# Fitting a nanobody to a Serratia OmpR/PhoB-type domain-containing protein

A protein surface that mixes nonpolar and charged side chains poses a double problem: a binder must cover the nonpolar ones without leaving the charges deprived of both water and a partner. The site considered here, formed by strands and loops of an OmpR/PhoB-type domain-containing protein from Serratia, is such a surface.

Target sequence: MGKRTLHGYRIGCDIYVDIRHKCLVYKVSDKDKEASGIKVVHLRKTMMQLLIYILDNAQQHIIQDEDIMLNVWDAQGLCSSRQRLWQVINTLTQKLCAFGIPAHFIVRVRAQGYIVDKEIITLIYGEKM

Starting nanobody (VHH): QVQLQESGGGLVQAGGSLKLSCTASGLTSDTLAMGWFRQIARKKREFVASIIIRVGLTNYLDSVKGRFIISRDDAKNTLYLQMNSLKPEDTAVYYCAAYVVSYSRGRFRQNEYWGQGTQVTVSS

The two are predicted to dock like this:
């Protein structure tokens, strides 16, 4: 097996997060009975960077607030706060729930940070060229 | 510009097999995924199978899982659908689709491209 490049993550069975294109791909459940297919969803830049950071660091026991703010906001020259982080996490959680991911996928640990359900995350590598 | 052309459809007995091909031109590194859809008369087009091009991740409609296999040949720019254990319910026009996305200068764009379709008829 040759060297492989990390291209993205799978969350659960149905959601692929593509790092290069900064989007999520998922199979549409036929809840509406009128359409089925795949959906491509683009998240705002900071929210996408937050999602990727959390997925990449899911093996930590608690992903600390300070580390998230440093790597997702401060390193990009953006103003950060725990309130801003909390707001973006809540919006992200709502979007993921709409795709079938449990609300407890990302869980707040008061005064510290977040725990992620690493058991449903899979790293996805491409085929060698 | 992406162009897709399906082939391989036809008439087959229940329990038989067919292999569909979709020849693509104009694919770029911005091609995120390709897939197969089908349209049964008087119904909406339904998802059958998809593949994420760069990583080979596949997904299937539950009713075809285990019977249909999506694959591709990069050298020939061809997407395949191997259909085994065919049932009369699989009778439909089958369409190839490509999903092209780009993210540049903070702007996200996506386009869907479709072939003309190929008829698959499964007799009892």
């Amino acid at each position: 097996m040759g060297k492989r490049t990390l291209h993205g993550y799978r969350i659960g069975c149905d959601i692929y997060v593509d790092i290069r294109h900064k989007c999520l791909v998922y199979k549409v459940s036929d809840k509406d009975k009128e359409a089925s297919g795949i959906k491509v969803v683009h998240l705002r830049k900071t929210m996408m960077q937050l999602l990727i950071y959390i997925l990449d660091n899911a093996q930590q026991h608690i992903i600390q607030d300070e580390d998230i703010m440093l790597n997702v906001w401060d390193a990009q020259g953006l103003c950060s706060s725990r309130q801003r982080l909390w707001q973006v996490i809540n919006t992200l959680t709502q979007k993921l729930c709409a795709f079938g991911i449990p609300a407890h996928f990302i869980v707040r640990v008061r005064a510290q940070g977040y725990i992620v359900d690493k058991e449903i995350i899979t790293l996805i590598y491409g085929e060698k060229m | 510009q992406v162009q897709l052309q399906e082939s391989g459809g036809g008439l087959v007995q229940a329990g038989g097999s067919l292999k569909l091909s979709c020849t693509a031109s104009g694919l770029t590194s911005d091609t995120l995924a390709m897939g197969w859809f089908r349209q049964i008369a008087r119904k909406k087009r339904e998802f059958v199978a998809s593949i994420i091009i760069r990583v080979g991740l596949t997904n299937y409609l539950d009713s075809v899982k285990g019977r249909f296999i999506i694959s591709r040949d990069d050298a020939k720019n061809t997407l395949y659908l191997q259909m085994n254990s065919l049932k009369p319910e699989d009778t439909a026009v089958y369409y190839c689709a490509a999903y092209v996305v780009s993210y540049s200068r903070g702007r996200f764009r996506q386009n869907e491209y479709w072939g003309q379709g190929t008829q698959v008829t499964v007799s009892s």

All structures and binding changes are computed from predicted interfaces, and none is measured. Numbering runs sequentially along each chain and follows no antibody scheme.

In the starting model, the binder's CDR1 lies against target Asp18, Arg20, Val25 and Val40, while CDR2 gathers around target Tyr16. CDR3 reaches target His21, Ile38 and His42, and the framework meets target Lys27 and Ile38. Each variant is made from and compared with the parent, the best design so far.

## 1. L32R, L57I and F108L

Against the target, this variant is predicted to perform far worse than the parent. The parent's Leu32 rests on target Asp18, Val25 and Val40, its Leu57 on target Tyr16, and its Phe108 on target Cys23 and His42. The variant cannot be placed reliably. A charge beside the valines may be costly, but any of the edits could be responsible.

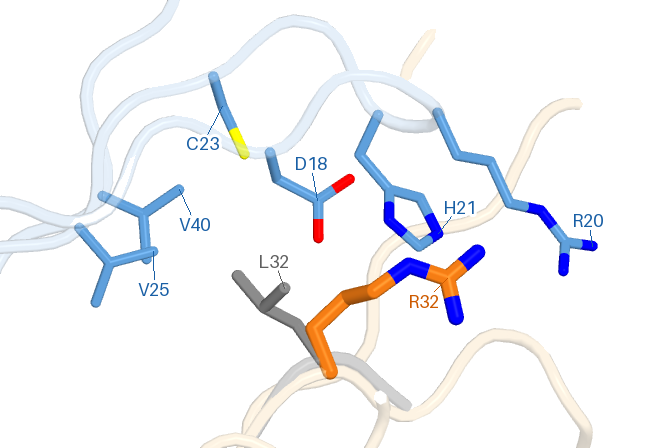
L32R is laid onto the parent's pose near target Asp18, Val25 and Val40, with the old side chain gray, the new one orange and target residues blue. Only one of the repeated predictions is pictured each time, with dashes for its possible hydrogen bonds; only those that persist from model to model count as bonds in the text.

## 2. S50T, V55I and Y103F

Carrying these edits, the binder forms a far weaker predicted interaction than the parent. Originally, Ser50 touches target Ile38, Val55 sits among target His7, Tyr16 and Ile124, and Tyr103 meets target Lys22 and His42. Added bulk may crowd CDR2, though no dependable pose emerges to show it.

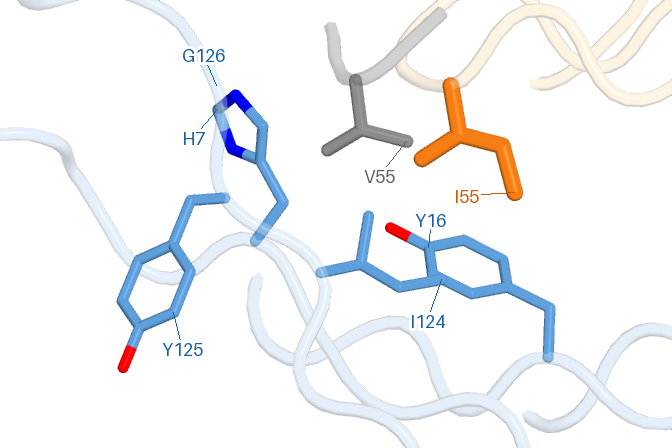
V55I is shown with target His7, Tyr16 and Ile124.

## 3. Y99Q, Q110E and N111Y

Should these CDR3 edits be adopted, the target is expected to be held far more weakly. In the parent, Tyr99 lies against target Ile38, Gln110 grazes target Val40, and Asn111 has no lasting contact. Losing the ring at position 99 is a plausible cause, but it is not isolated and the variant's placement is uncertain.

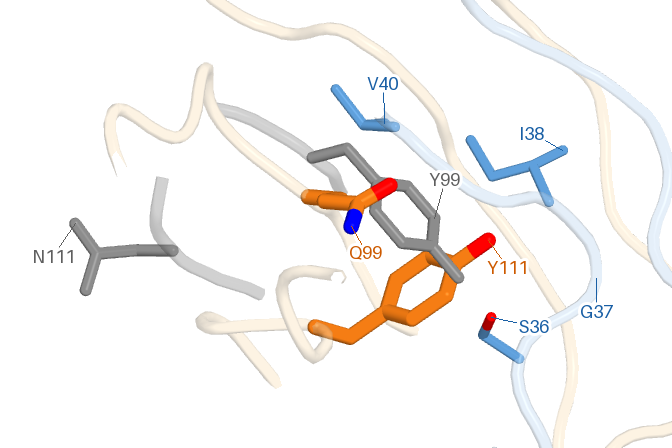
Y99Q and N111Y are shown with target Ile38 and Val40.

## 4. S29L, R54K and V55M

This variant performs on par with the parent in the model and is not kept. The binder loses Ser29's hydrogen bond to target Arg20, but also Arg54's like charge near that residue. Lys54 meets target His7, while Met55 retains target Tyr16 and Ile124. The pose shifts, giving binder Asp30 a salt bridge to target Arg20 and shedding some framework contacts, so gains and losses may cancel.

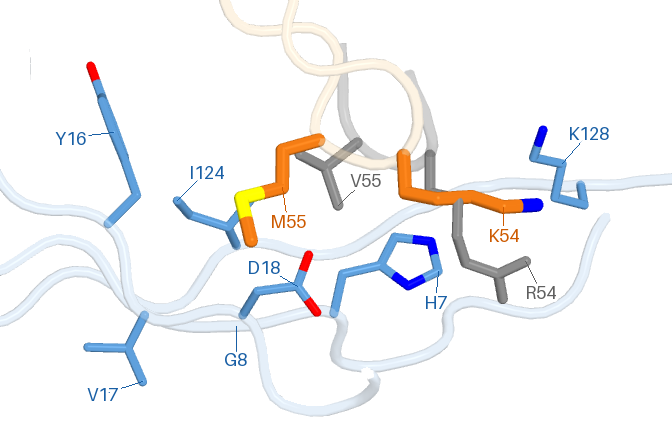
V55M and R54K are shown with target His7, Tyr16 and Ile124.

## 5. S50D

With S50D alone, the computed interaction is far weaker than the parent's. Ser50 in CDR2 sits against target Ile38, and the variant has no trustworthy pose. This nonpolar neighbourhood probably tolerates a larger side chain poorly, especially a carboxylate that must give up water.

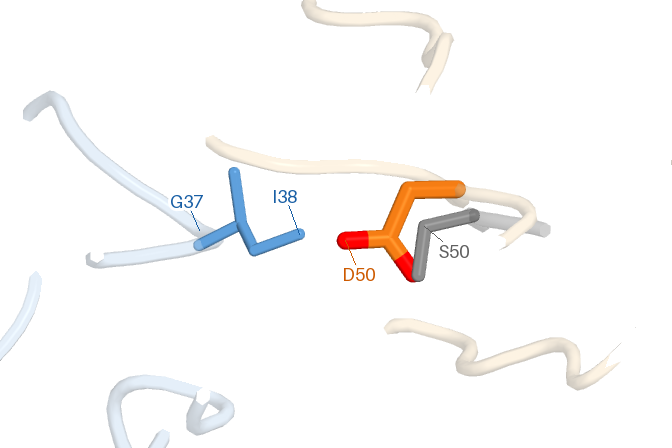
S50D is shown with target Gly37 and Ile38.

## 6. L57H

Adopting L57H is predicted to loosen the hold on the target greatly. Leu57 in CDR2 leans on target Tyr16, whereas the histidine variant finds no convincing placement. A polar imidazole is presumably a poor substitute for leucine's hydrocarbon against that ring.

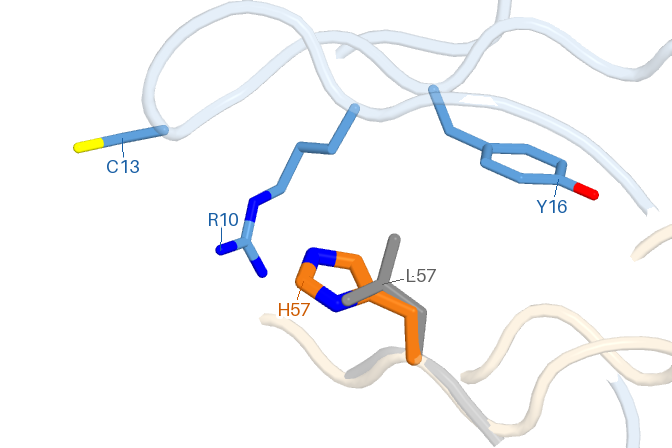
L57H is laid onto the parent's pose near target Arg10, Cys13 and Tyr16.

## 7. V101L

The V101L variant is predicted to perform worse than the parent. Val101 in CDR3 contacts target His21. Leucine is also nonpolar but reaches farther, which suggests a mismatch of shape, although the variant's pose is too uncertain to confirm one.

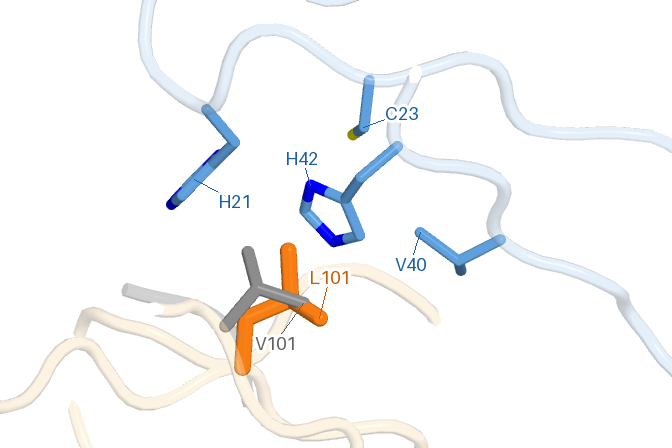
V101L is shown with target His21, Cys23, Val40 and His42.

## 8. Q110N

Carrying Q110N, the binder forms a stronger predicted interaction and becomes the new parent. Gln110 only brushes target Val40. Asn110 packs against that residue and hydrogen-bonds to its backbone and to target His42. Removing a methylene apparently puts the amide where its partners lie. Nearby, binder Phe108 trades target Cys23 for His21 and Lys22, and binder Tyr103 leaves the interface.

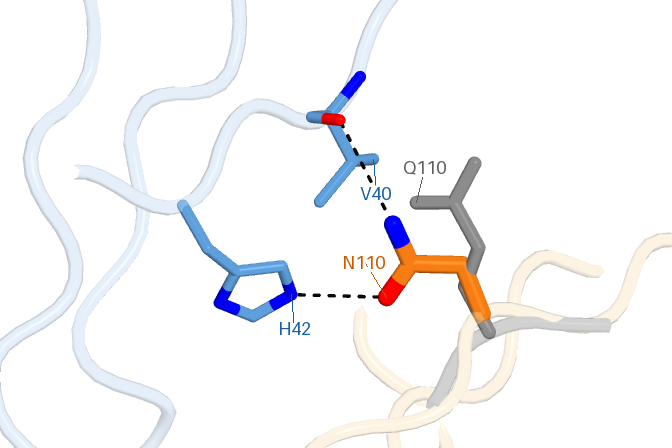
Q110N is shown with target Val40 and His42.

## 9. D30N, L32V and R54S

With these edits adopted, the target is expected to be held more tightly, and all are carried forward. Binder position 30 remains marginal. Val32 keeps target His21 but gives up leucine's contacts with target Asp18, Val25 and Val40. Ser54 removes a positive charge near target Arg20, while a backbone hydrogen bond to target Glu127 is lost. Binder Ser29 gains backbone hydrogen bonds with target Arg20 and His21. Reduced repulsion and a better-seated CDR1 may both contribute.

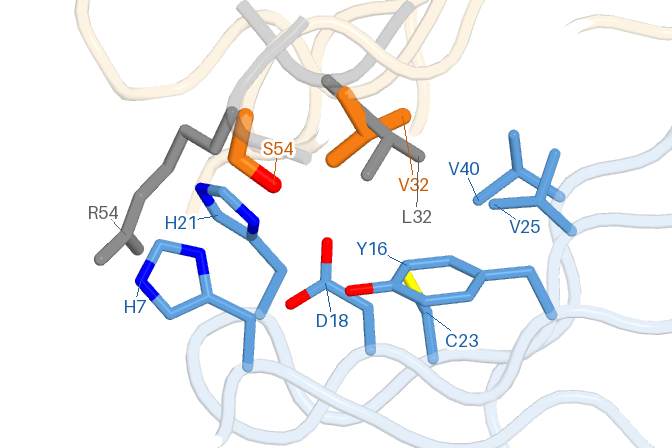
L32V and R54S are shown with target His7, Tyr16, His21 and Val25.

## 10. L57Y, N59L and F108Y

Against the target, this variant fares far worse than the parent in the model. Tyr57 abandons target Tyr16 and hydrogen-bonds to target Arg10. Leu59 cannot make Asn59's hydrogen bond to target Asp14, and Tyr108 keeps target His42 but loses Lys22. The new bond seemingly fails to repay these losses, whose separate costs are unknown.

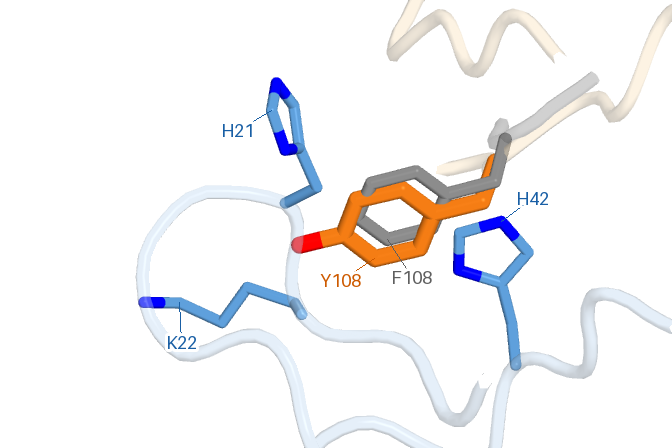
F108Y is shown with target His21, Lys22 and His42.

## 11. S54G

The modelled interaction with S54G roughly matches the parent's, so serine stays. Both residues merely skim the target around His7 and Glu127, suggesting that the serine side chain contributes little.

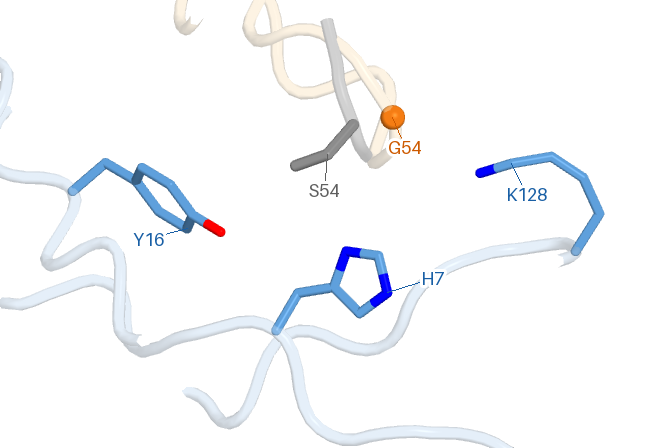
S54G is shown with target His7, Tyr16 and Lys128.

## 12. S29F, I52P and Y99Q

Should these edits be adopted, the predicted hold becomes far weaker. The parent's Ser29 hydrogen-bonds to target Arg20, its Ile52 spans target Tyr16 and Val25, and its Tyr99 covers target Ile38 and Val40. No reliable pose remains. Proline may distort CDR2, and Y99Q again accompanies a large loss, but neither is tested alone.

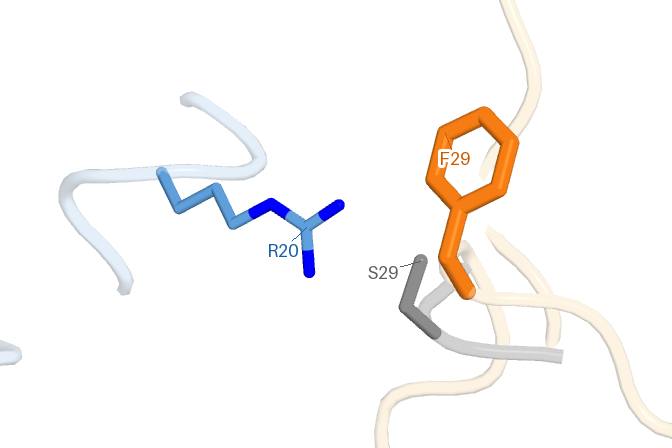
S29F is laid onto the parent's pose beside target Arg20.

## 13. Y99F

The Y99F variant is computed to perform on par with the parent, which is retained. Phe99 keeps target Ile38 but loses the contact with target Val40. The tyrosine hydroxyl therefore appears dispensable.

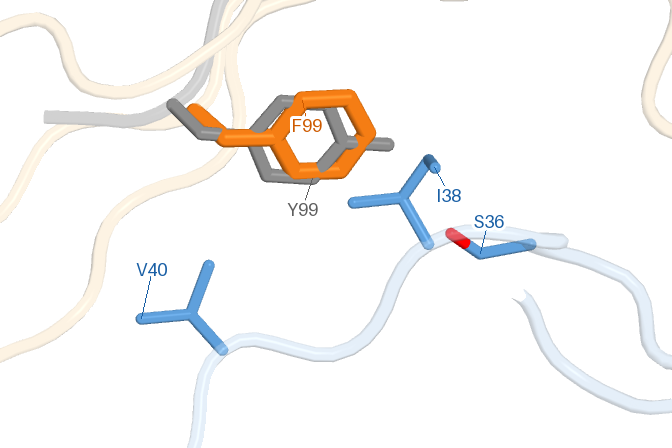
Y99F is shown with target Ser36, Ile38 and Val40.

## 14. Y99I

Carrying Y99I, the binder forms a weaker predicted interaction than the parent. Ile99 still touches target Ile38 and Val40, so the contacts do not explain the decline. Comparison with phenylalanine suggests that a broad, flat ring fits better than a branched chain.

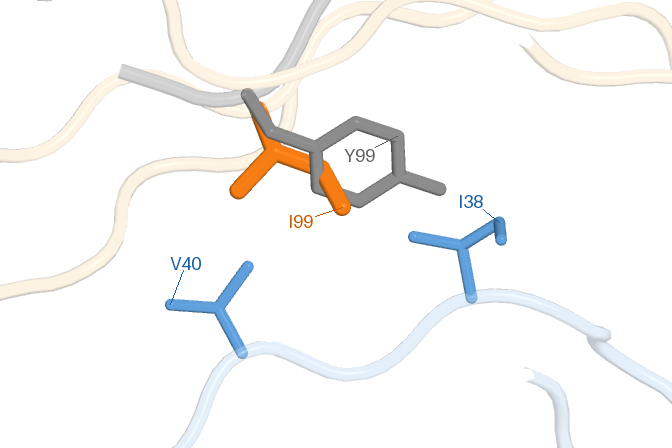
Y99I is shown with target Ile38 and Val40.

## 15. S29M, N59T and Y99H

If these edits are adopted, the target is expected to be held more weakly. Met29 rests on target Arg20 without serine's hydrogen bonding to it, Thr59 loses the bond to target Asp14, and His99 keeps target Val40 but not Ile38. Any of these losses could matter.

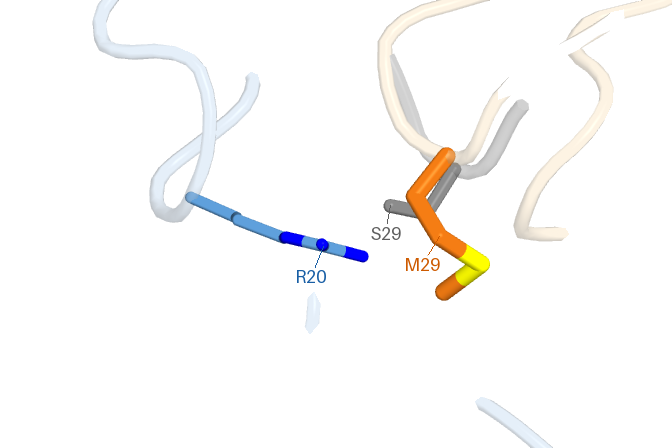
S29M is shown with target Arg20.

## 16. S29D

The S29D variant performs about as well as the parent in the model and is not kept. Asp29 replaces serine's hydrogen bonding to target Arg20 with a salt bridge and preserves the backbone bond with target His21. The cost of desolvating the charges may offset their attraction.

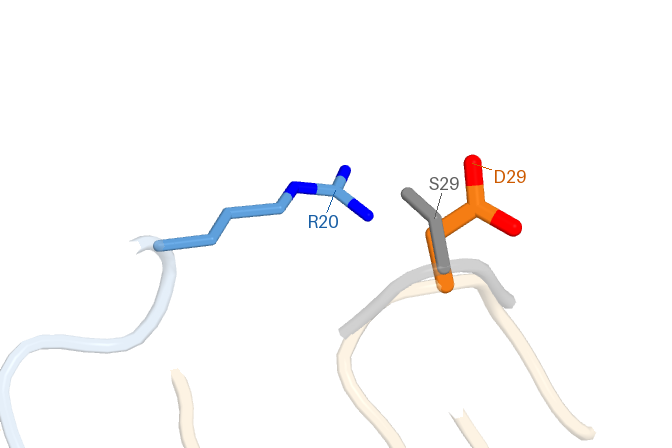
S29D is shown with target Arg20.

## 17. S29T, A33V and Y103E

Carrying these edits, the binder forms a stronger predicted interaction than the parent, and all are kept. Thr29 still hydrogen-bonds with target Arg20 and His21. Where Ala33 scarcely reaches target Val25, Val33 packs against it and target Ile38, while binder Ser50 loses its Ile38 contact. Glu103 lightly touches target Lys22. Fuller nonpolar packing and charge attraction are both plausible, but their effects are not separated.

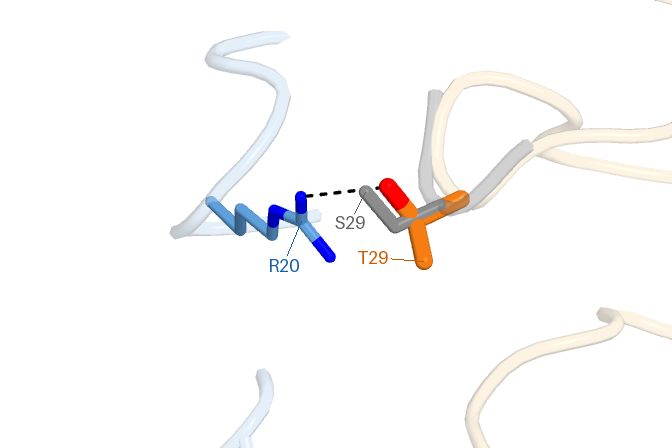
S29T is shown with target Arg20.

## What this target wants from a binder

Variant 17 is the best design overall, combining S29T, D30N, L32V, A33V, R54S, Y103E and Q110N. It is predicted to bind far better than the starting nanobody, although its modelled interface is only moderately certain.

Final sequence: QVQLQESGGGLVQAGGSLKLSCTASGLTTNTVVMGWFRQIARKKREFVASIIISVGLTNYLDSVKGRFIISRDDAKNTLYLQMNSLKPEDTAVYYCAAYVVSESRGRFRNNEYWGQGTQVTVSS

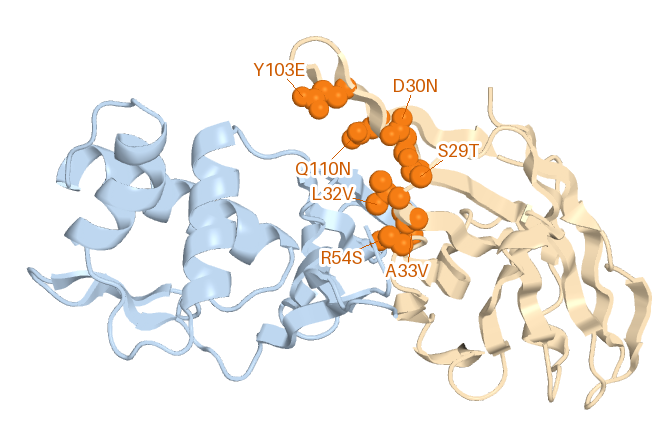
The final complex is shown with the target pale blue, the binder pale orange and side chains that differ from the start as orange spheres.

The predictions favor nonpolar cover for target Tyr16, Val25, Ile38 and Val40. The binder supplies it through Val33, Ile52, Val55, Leu57, framework Phe37 and Phe47, and a tyrosine or phenylalanine at position 99. Its Val101 and Phe108 extend the packing to target His42.

Around this patch, the predictions favor short polar side chains. The clearest case is binder Asn110, which bonds to target His42 and the Val40 backbone. Serine, threonine or aspartate at binder position 29 can partner target Arg20. Valine at binder position 32 and a small neutral residue at 54 also appear suitable, though their benefit is seen only in combination.

Single edits argue against aspartate at binder position 50, histidine at 57, isoleucine at 99 and leucine at 101. Arginine at 32, proline at 52 and glutamine at 99 are suspect too, on the weaker evidence of grouped edits.